Student: This site on a bacterial cytidine deaminase mixes charged side chains, exposed loop backbone and hydrophobic patches. How can a nanobody cover the greasy parts without leaving polar groups buried and unpartnered?

The target is: MFSNQDLTLKERDLISKAREAKDKAYAPYSKFKVGAAVLTKEGKIYTGCNIENASFGLTVCAERVAIFKALSEGERRIETLAVIADVDEPVSPCGACRQVILELAKGAKILLSNKDGSQVIKTTPEELLPYGFTL

The starting nanobody, numbered sequentially rather than by an antibody scheme, is: EVQLVESGGGLVQPGRSLTLSCAASGFTSSDADDGWYRQAPGKQRELVAAILGGVTAYADSVKGRFTISRDNAKNSIYLQMNSLRPEDTALYYCARRDEIGGYYATKYWGQGTQVTVSS

Predicted starting complex, target first:
Amino acid sequence: MFSNQDLTLKERDLISKAREAKDKAYAPYSKFKVGAAVLTKEGKIYTGCNIENASFGLTVCAERVAIFKALSEGERRIETLAVIADVDEPVSPCGACRQVILELAKGAKILLSNKDGSQVIKTTPEELLPYGFTL
Amino acid sequence: EVQLVESGGGLVQPGRSLTLSCAASGFTSSDADDGWYRQAPGKQRELVAAILGGVTAYADSVKGRFTISRDNAKNSIYLQMNSLRPEDTALYYCARRDEIGGYYATKYWGQGTQVTVSS
Repeated sequence: MFSNQDLTLKERDLISKAREAKDKAYAPYSKFKVGAAVLTKEGKIYTGCNIENASFGLTVCAERVAIFKALSEGERRIETLAVIADVDEPVSPCGACRQVILELAKGAKILLSNKDGSQVIKTTPEELLPYGFTL
Repeated sequence: EVQLVESGGGLVQPGRSLTLSCAASGFTSSDADDGWYRQAPGKQRELVAAILGGVTAYADSVKGRFTISRDNAKNSIYLQMNSLRPEDTALYYCARRDEIGGYYATKYWGQGTQVTVSS
């Protein structure tokens, strides 16, 4: 694991953008707010937060909101995805988000942060879901 | 019905080794996220080591000394702790994140096993 001082300026900025997005989460059921930020290879940033539904299968994770925003704007090449929540340990994506990340953020760097960036896991989509579904 | 039970803690001298075990029951997935956490008196609980899919990660304070592993056939998670220091004294917990419910925050915790490193 890495600390904030071991991160590049771009990585720290992306985590900061994800933290800002986290505060907009709609999480009335879990009370667990998550933020995400995508940096594209073209240098554009898209942010997202989790948006829960009473039918929990309809919940959209922060990572998916950020990725879908980037793709819906025509972006196709994600360089980095950052994810943060108000927890003392690095937050990790759920299985559905790992599958989406594997397909839509192939080759990206994944940053999983705790609430203050004192612990950050750097990983890849393939490491997070080594037996993921691909075609 | 899901349960995590830690074992293997105890009193040891500095420089010695311990292996912690966590028996997981009621889970069926080999793709679970597993972690070892510790909490020293007066401090916040911290992540010590984790398995997230194919990723292993360690806190800087234990890197090179501790090794997390998982045996899916025995449904068990292990923490090999080498070169123990007094600063490693803490209550050690295993935790597993299950995706039941579809929300980020669902974790299952063991009750903890005490590790005390003292002369």

Tutor: All structures and binding changes here are computed, with no measurement to confirm them. Initially, binder D33 and K107 form salt bridges with target R98 and E89, respectively. CDR2 meets target I121 and E127, while the CDR3 tyrosines lie near target S30 and F32. This design is our first reference.

Student: Does L52R with Y103R hurt or help?

Tutor: It is predicted to hurt badly. In the reference, binder L52 rests against target S92, and binder Y103 against target Y29, S30, E52 and F56. The mutant has no reliable pose. Added charge may disrupt that packing, but neither arginine can be singled out.

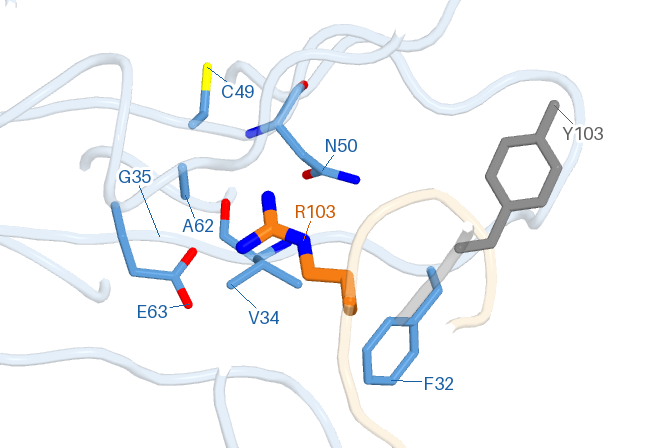
Y103R laid onto the reference pose, with the old side chain gray, the new one orange, and target residues including F32, N50 and E63 blue. Each close-up shows one of several predicted models, with close polar atoms joined by dashes; a bond that most other predictions lack is treated as absent in the text.

Student: How would you classify G53I with Y58M?

Tutor: Strongly affinity-reducing, by prediction. Binder G53 grazes target R98, E127, L128 and P130, while binder Y58 shares a backbone hydrogen bond with target M1. Isoleucine might crowd the glycine's neighbours, but this double mutant cannot be placed confidently.

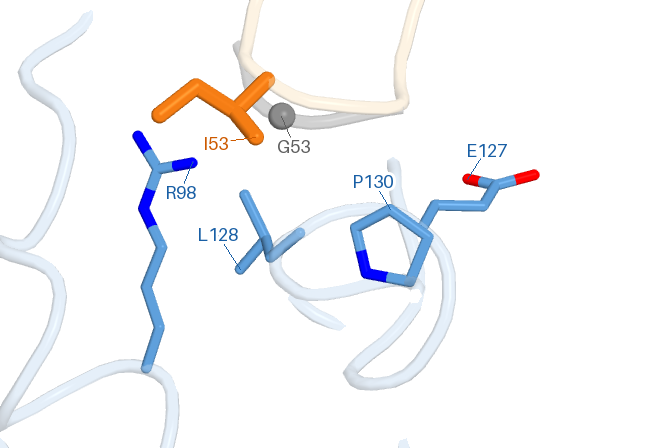
G53I beside target R98, E127, L128 and P130.

Student: What happens with E99I?

Tutor: Predicted binding weakens. Binder E99 touches target C94 and hydrogen-bonds to the G95 backbone. Isoleucine's side chain cannot hydrogen-bond, which may matter in this particular design, though the mutant's pose is uncertain.

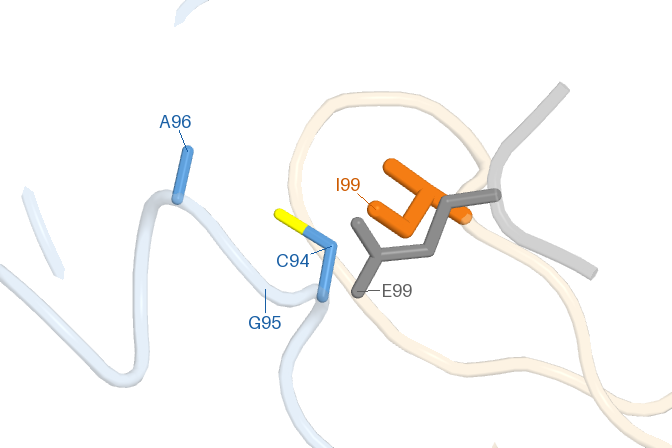
E99I laid onto the reference pose near target C94, G95 and A96.

Student: Does Y58F help or hurt?

Tutor: Neither, in the predictions. The backbone bond to target M1 gives way to glancing contact with M1 and F2. The tyrosine hydroxyl seems dispensable, but the reference stays.

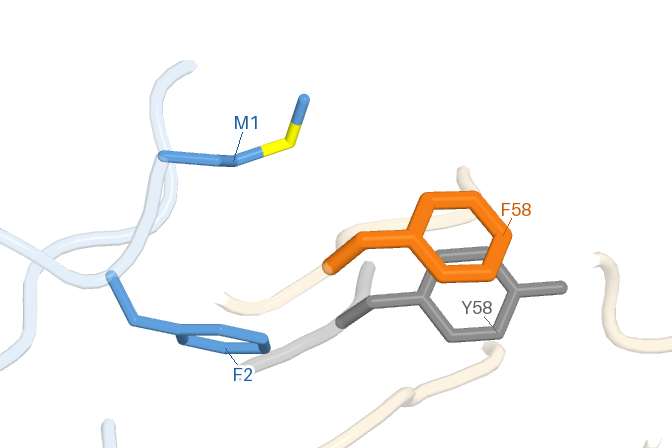
Y58F beside target M1 and F2.

Student: How does V55R classify?

Tutor: As sharply reducing computed affinity. Binder V55 lies against target E127. Arginine could in principle pair with that acid, yet no dependable pose emerges, so it may be too long.

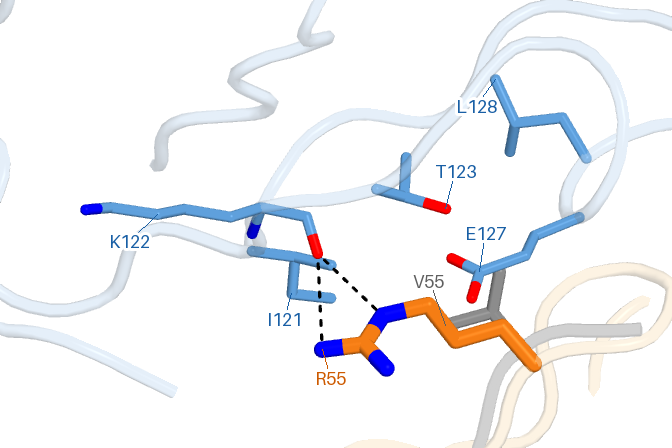
V55R near target I121, T123 and E127.

Student: What if we go with G54T?

Tutor: Binding is expected to weaken. Binder G54's backbone bond to target E127 is replaced by packing against P130. Despite new contacts along CDR3, binder K107 loses its salt bridge to target E89. The polar losses may outweigh the gains.

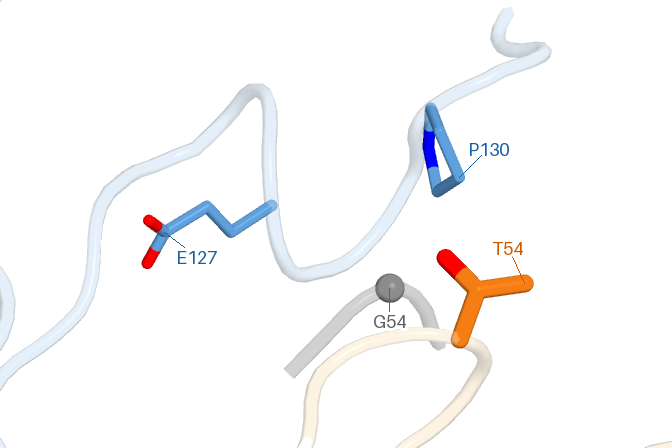
G54T with target E127 and P130.

Student: Does Y104W hurt or help?

Tutor: It hurts predicted binding. Binder Y104 nestles among target F32, V34, N50, C61 and E63, hydrogen-bonding to the last. Tryptophan instead meets target S92 and C94, and binder K107's salt bridge disappears. The larger ring, lacking a hydroxyl, probably fits the original niche poorly.

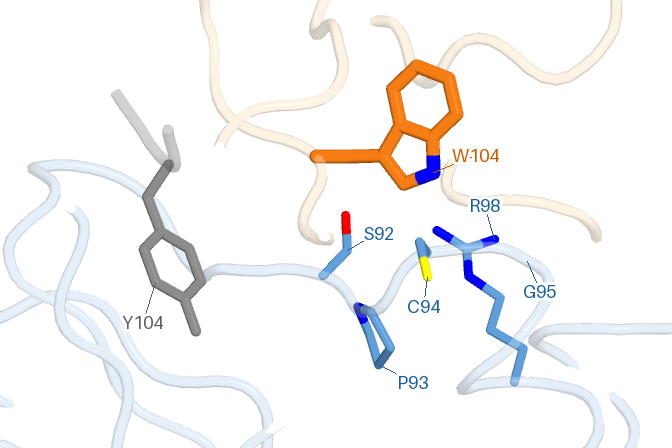
Y104W near target S92, C94 and R98, with the old binder laid onto the new pose.

Student: Where does L52I with E99L fall?

Tutor: It is modelled as affinity-reducing. The original residues contact target S92, C94 and G95, but without a trustworthy mutant pose, contacts cannot explain the decline.

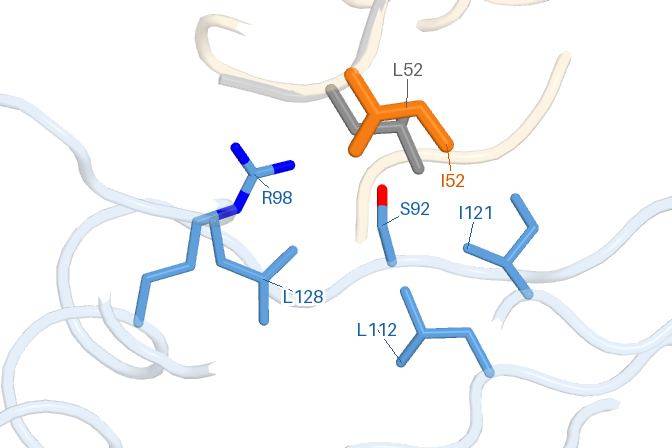
L52I near target S92, I121 and L128.

Student: What does A57L do to binding?

Tutor: It gets weaker, by prediction. Binder A57 sits against target I121, whereas leucine meets F2 in a shifted pose that loses binder G54's backbone bond to target E127. Extra bulk may displace CDR2. The starting design remains the reference.

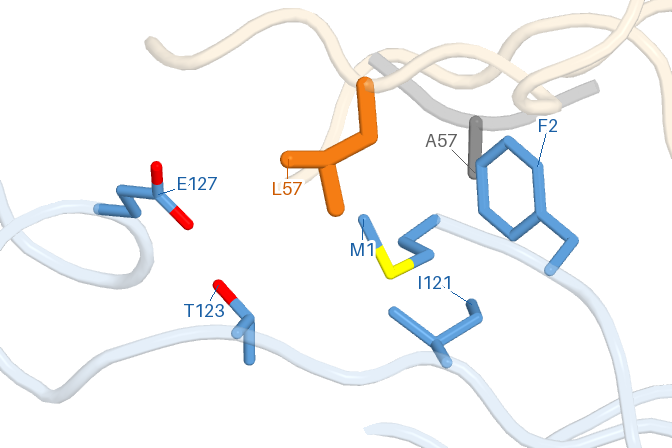
A57L among target F2, I121 and E127.

Student: Does G54R with V55T hurt or help?

Tutor: It helps predicted binding, and this mutant becomes the reference. Binder R54 keeps the backbone bond to target E127, lies along E127 and P130, and hydrogen-bonds to Y131. Where valine only touched target E127, the similarly sized threonine hydrogen-bonds to both E127 and T123. The pose shifts, with binder Y37 gaining a hydrogen bond to target E89 and binder L52 leaving target S92. Better polar pairing plausibly contributes, though neither mutation can take sole credit.

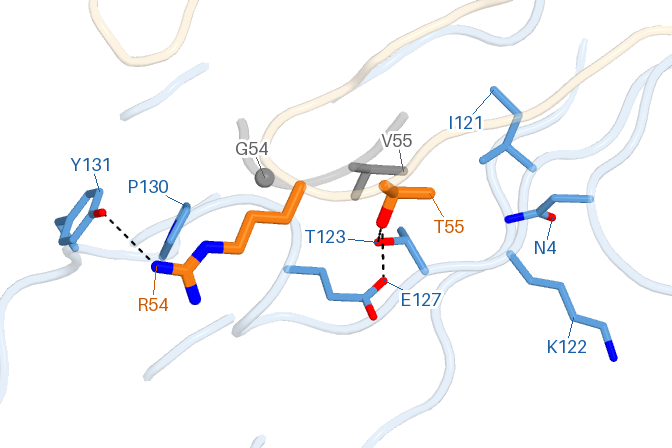
G54R and V55T with target T123, E127, P130 and Y131.

Student: How would you classify Y58H with G102D?

Tutor: Neutral for predicted affinity, so neither is kept. Binder Y58 now shares a backbone bond with target S3, while histidine merely brushes M1 and F2. Binder position 102 only skims target C94 with either residue. Gains and losses around the target's N-terminus may cancel.

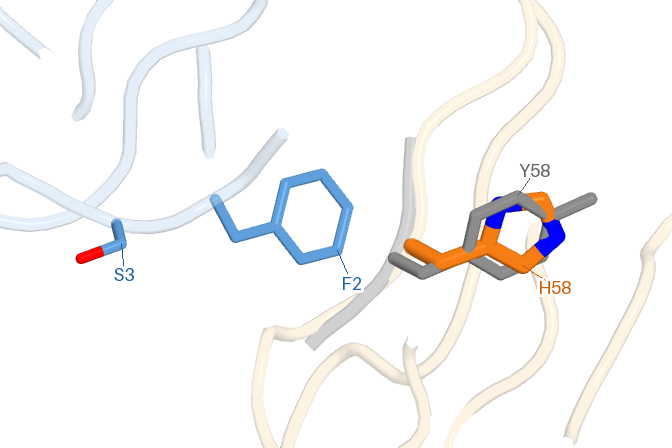
Y58H beside target F2 and S3.

Student: What happens with T55K?

Tutor: Modelled binding weakens. Lysine lies across target I121, T123 and E127 and bonds to the K122 backbone, but gives up threonine's hydrogen bonds to T123 and E127. As with V55R, a long cation seems ill suited here despite the nearby acid.

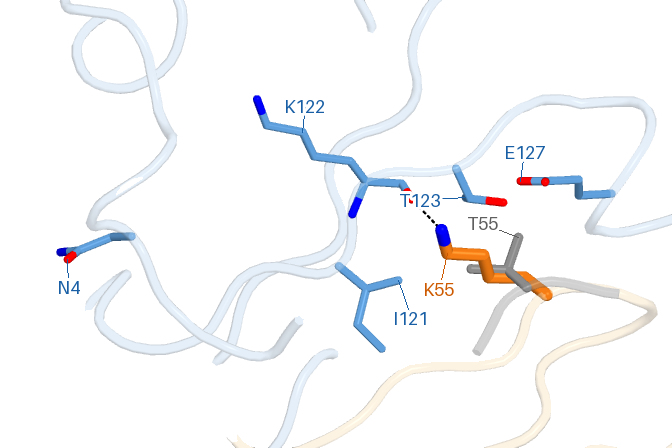
T55K with target I121, K122, T123 and E127.

Student: Is R97Y helpful or harmful?

Tutor: Harmful, the prediction says. In this reference, binder R97 forms a salt bridge with target E89 and a hydrogen bond to the P90 backbone. Tyrosine makes no lasting contact, suggesting that arginine's charge and reach matter.

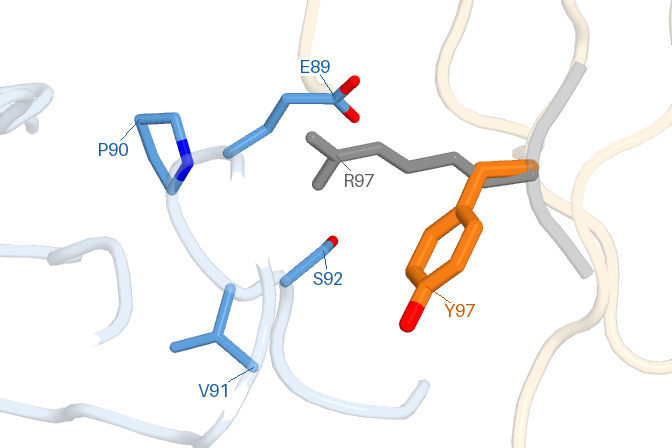
R97Y near target E89, P90 and S92.

Student: And how does E99I classify on the current reference?

Tutor: As affinity-enhancing by prediction, and it joins the reference. Here binder E99 only touches target C94, without its original bond to G95. Isoleucine settles against target G95 and R98 and makes a backbone-to-backbone bond with G95, although binder R54 loses its bond to target Y131. The same mutation fares worse in the starting design, so perhaps glutamate becomes expendable once the shifted pose leaves it unpaired.

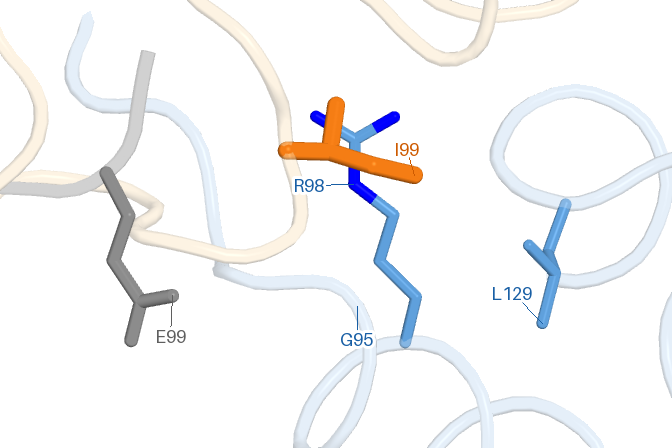
E99I near target G95, R98 and L129, with the old binder laid onto the new pose.

Student: What if we go with Y58M and A59W?

Tutor: Predicted binding falls steeply. Methionine loses the backbone bond to target S3 and finds no stable partner. Binder A59 hardly reaches target M1 and F2, whereas tryptophan presses against S3 and Q119. The pose shifts, and binder Y37, L47 and L52 lose packing against target E89, F2 and L128, respectively. That disruption may explain the fall, but either mutation could cause it.

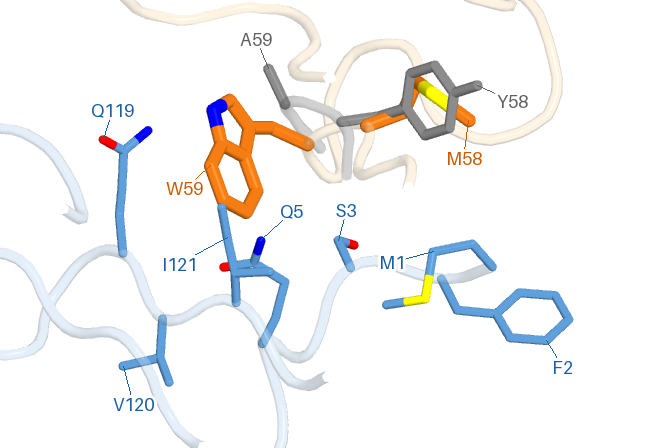
Y58M and A59W near target M1, F2, S3 and Q119.

Student: Which design comes out best overall?

Tutor: The one carrying G54R, V55T and E99I. It is predicted to bind far better than the start, with a confidently modelled interface.

Its sequence is: EVQLVESGGGLVQPGRSLTLSCAASGFTSSDADDGWYRQAPGKQRELVAAILGRTTAYADSVKGRFTISRDNAKNSIYLQMNSLRPEDTALYYCARRDIIGGYYATKYWGQGTQVTVSS

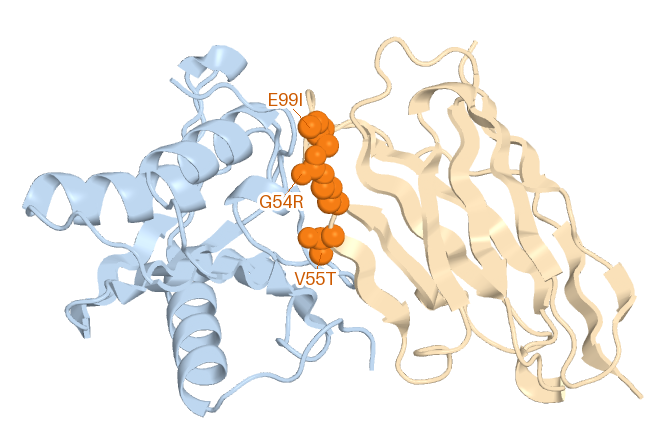
The final complex, with the target pale blue, the binder pale orange and the changed side chains as orange spheres.

Student: So what does this target want from a binder?

Tutor: The predictions favor polar partners for its charges: acidic binder D33 for target R98, and binder Y37 and basic K107 for target E89. In CDR2, they favor long R54 together with small, hydroxyl-bearing T55 against target T123, E127 and P130. Binder L47, L52 and compact A57 cover the hydrophobic patch of target F2, I121 and L128, while backbone bonds hold the target's N-terminus.

In CDR3, they favor keeping R97 and the tyrosines at 103 and 104, with hydrophobic I99 preferred only once the CDR2 pair is present. They disfavor threonine at binder position 54, long cations at 55, leucine at 57, tyrosine at 97 and tryptophan at 104.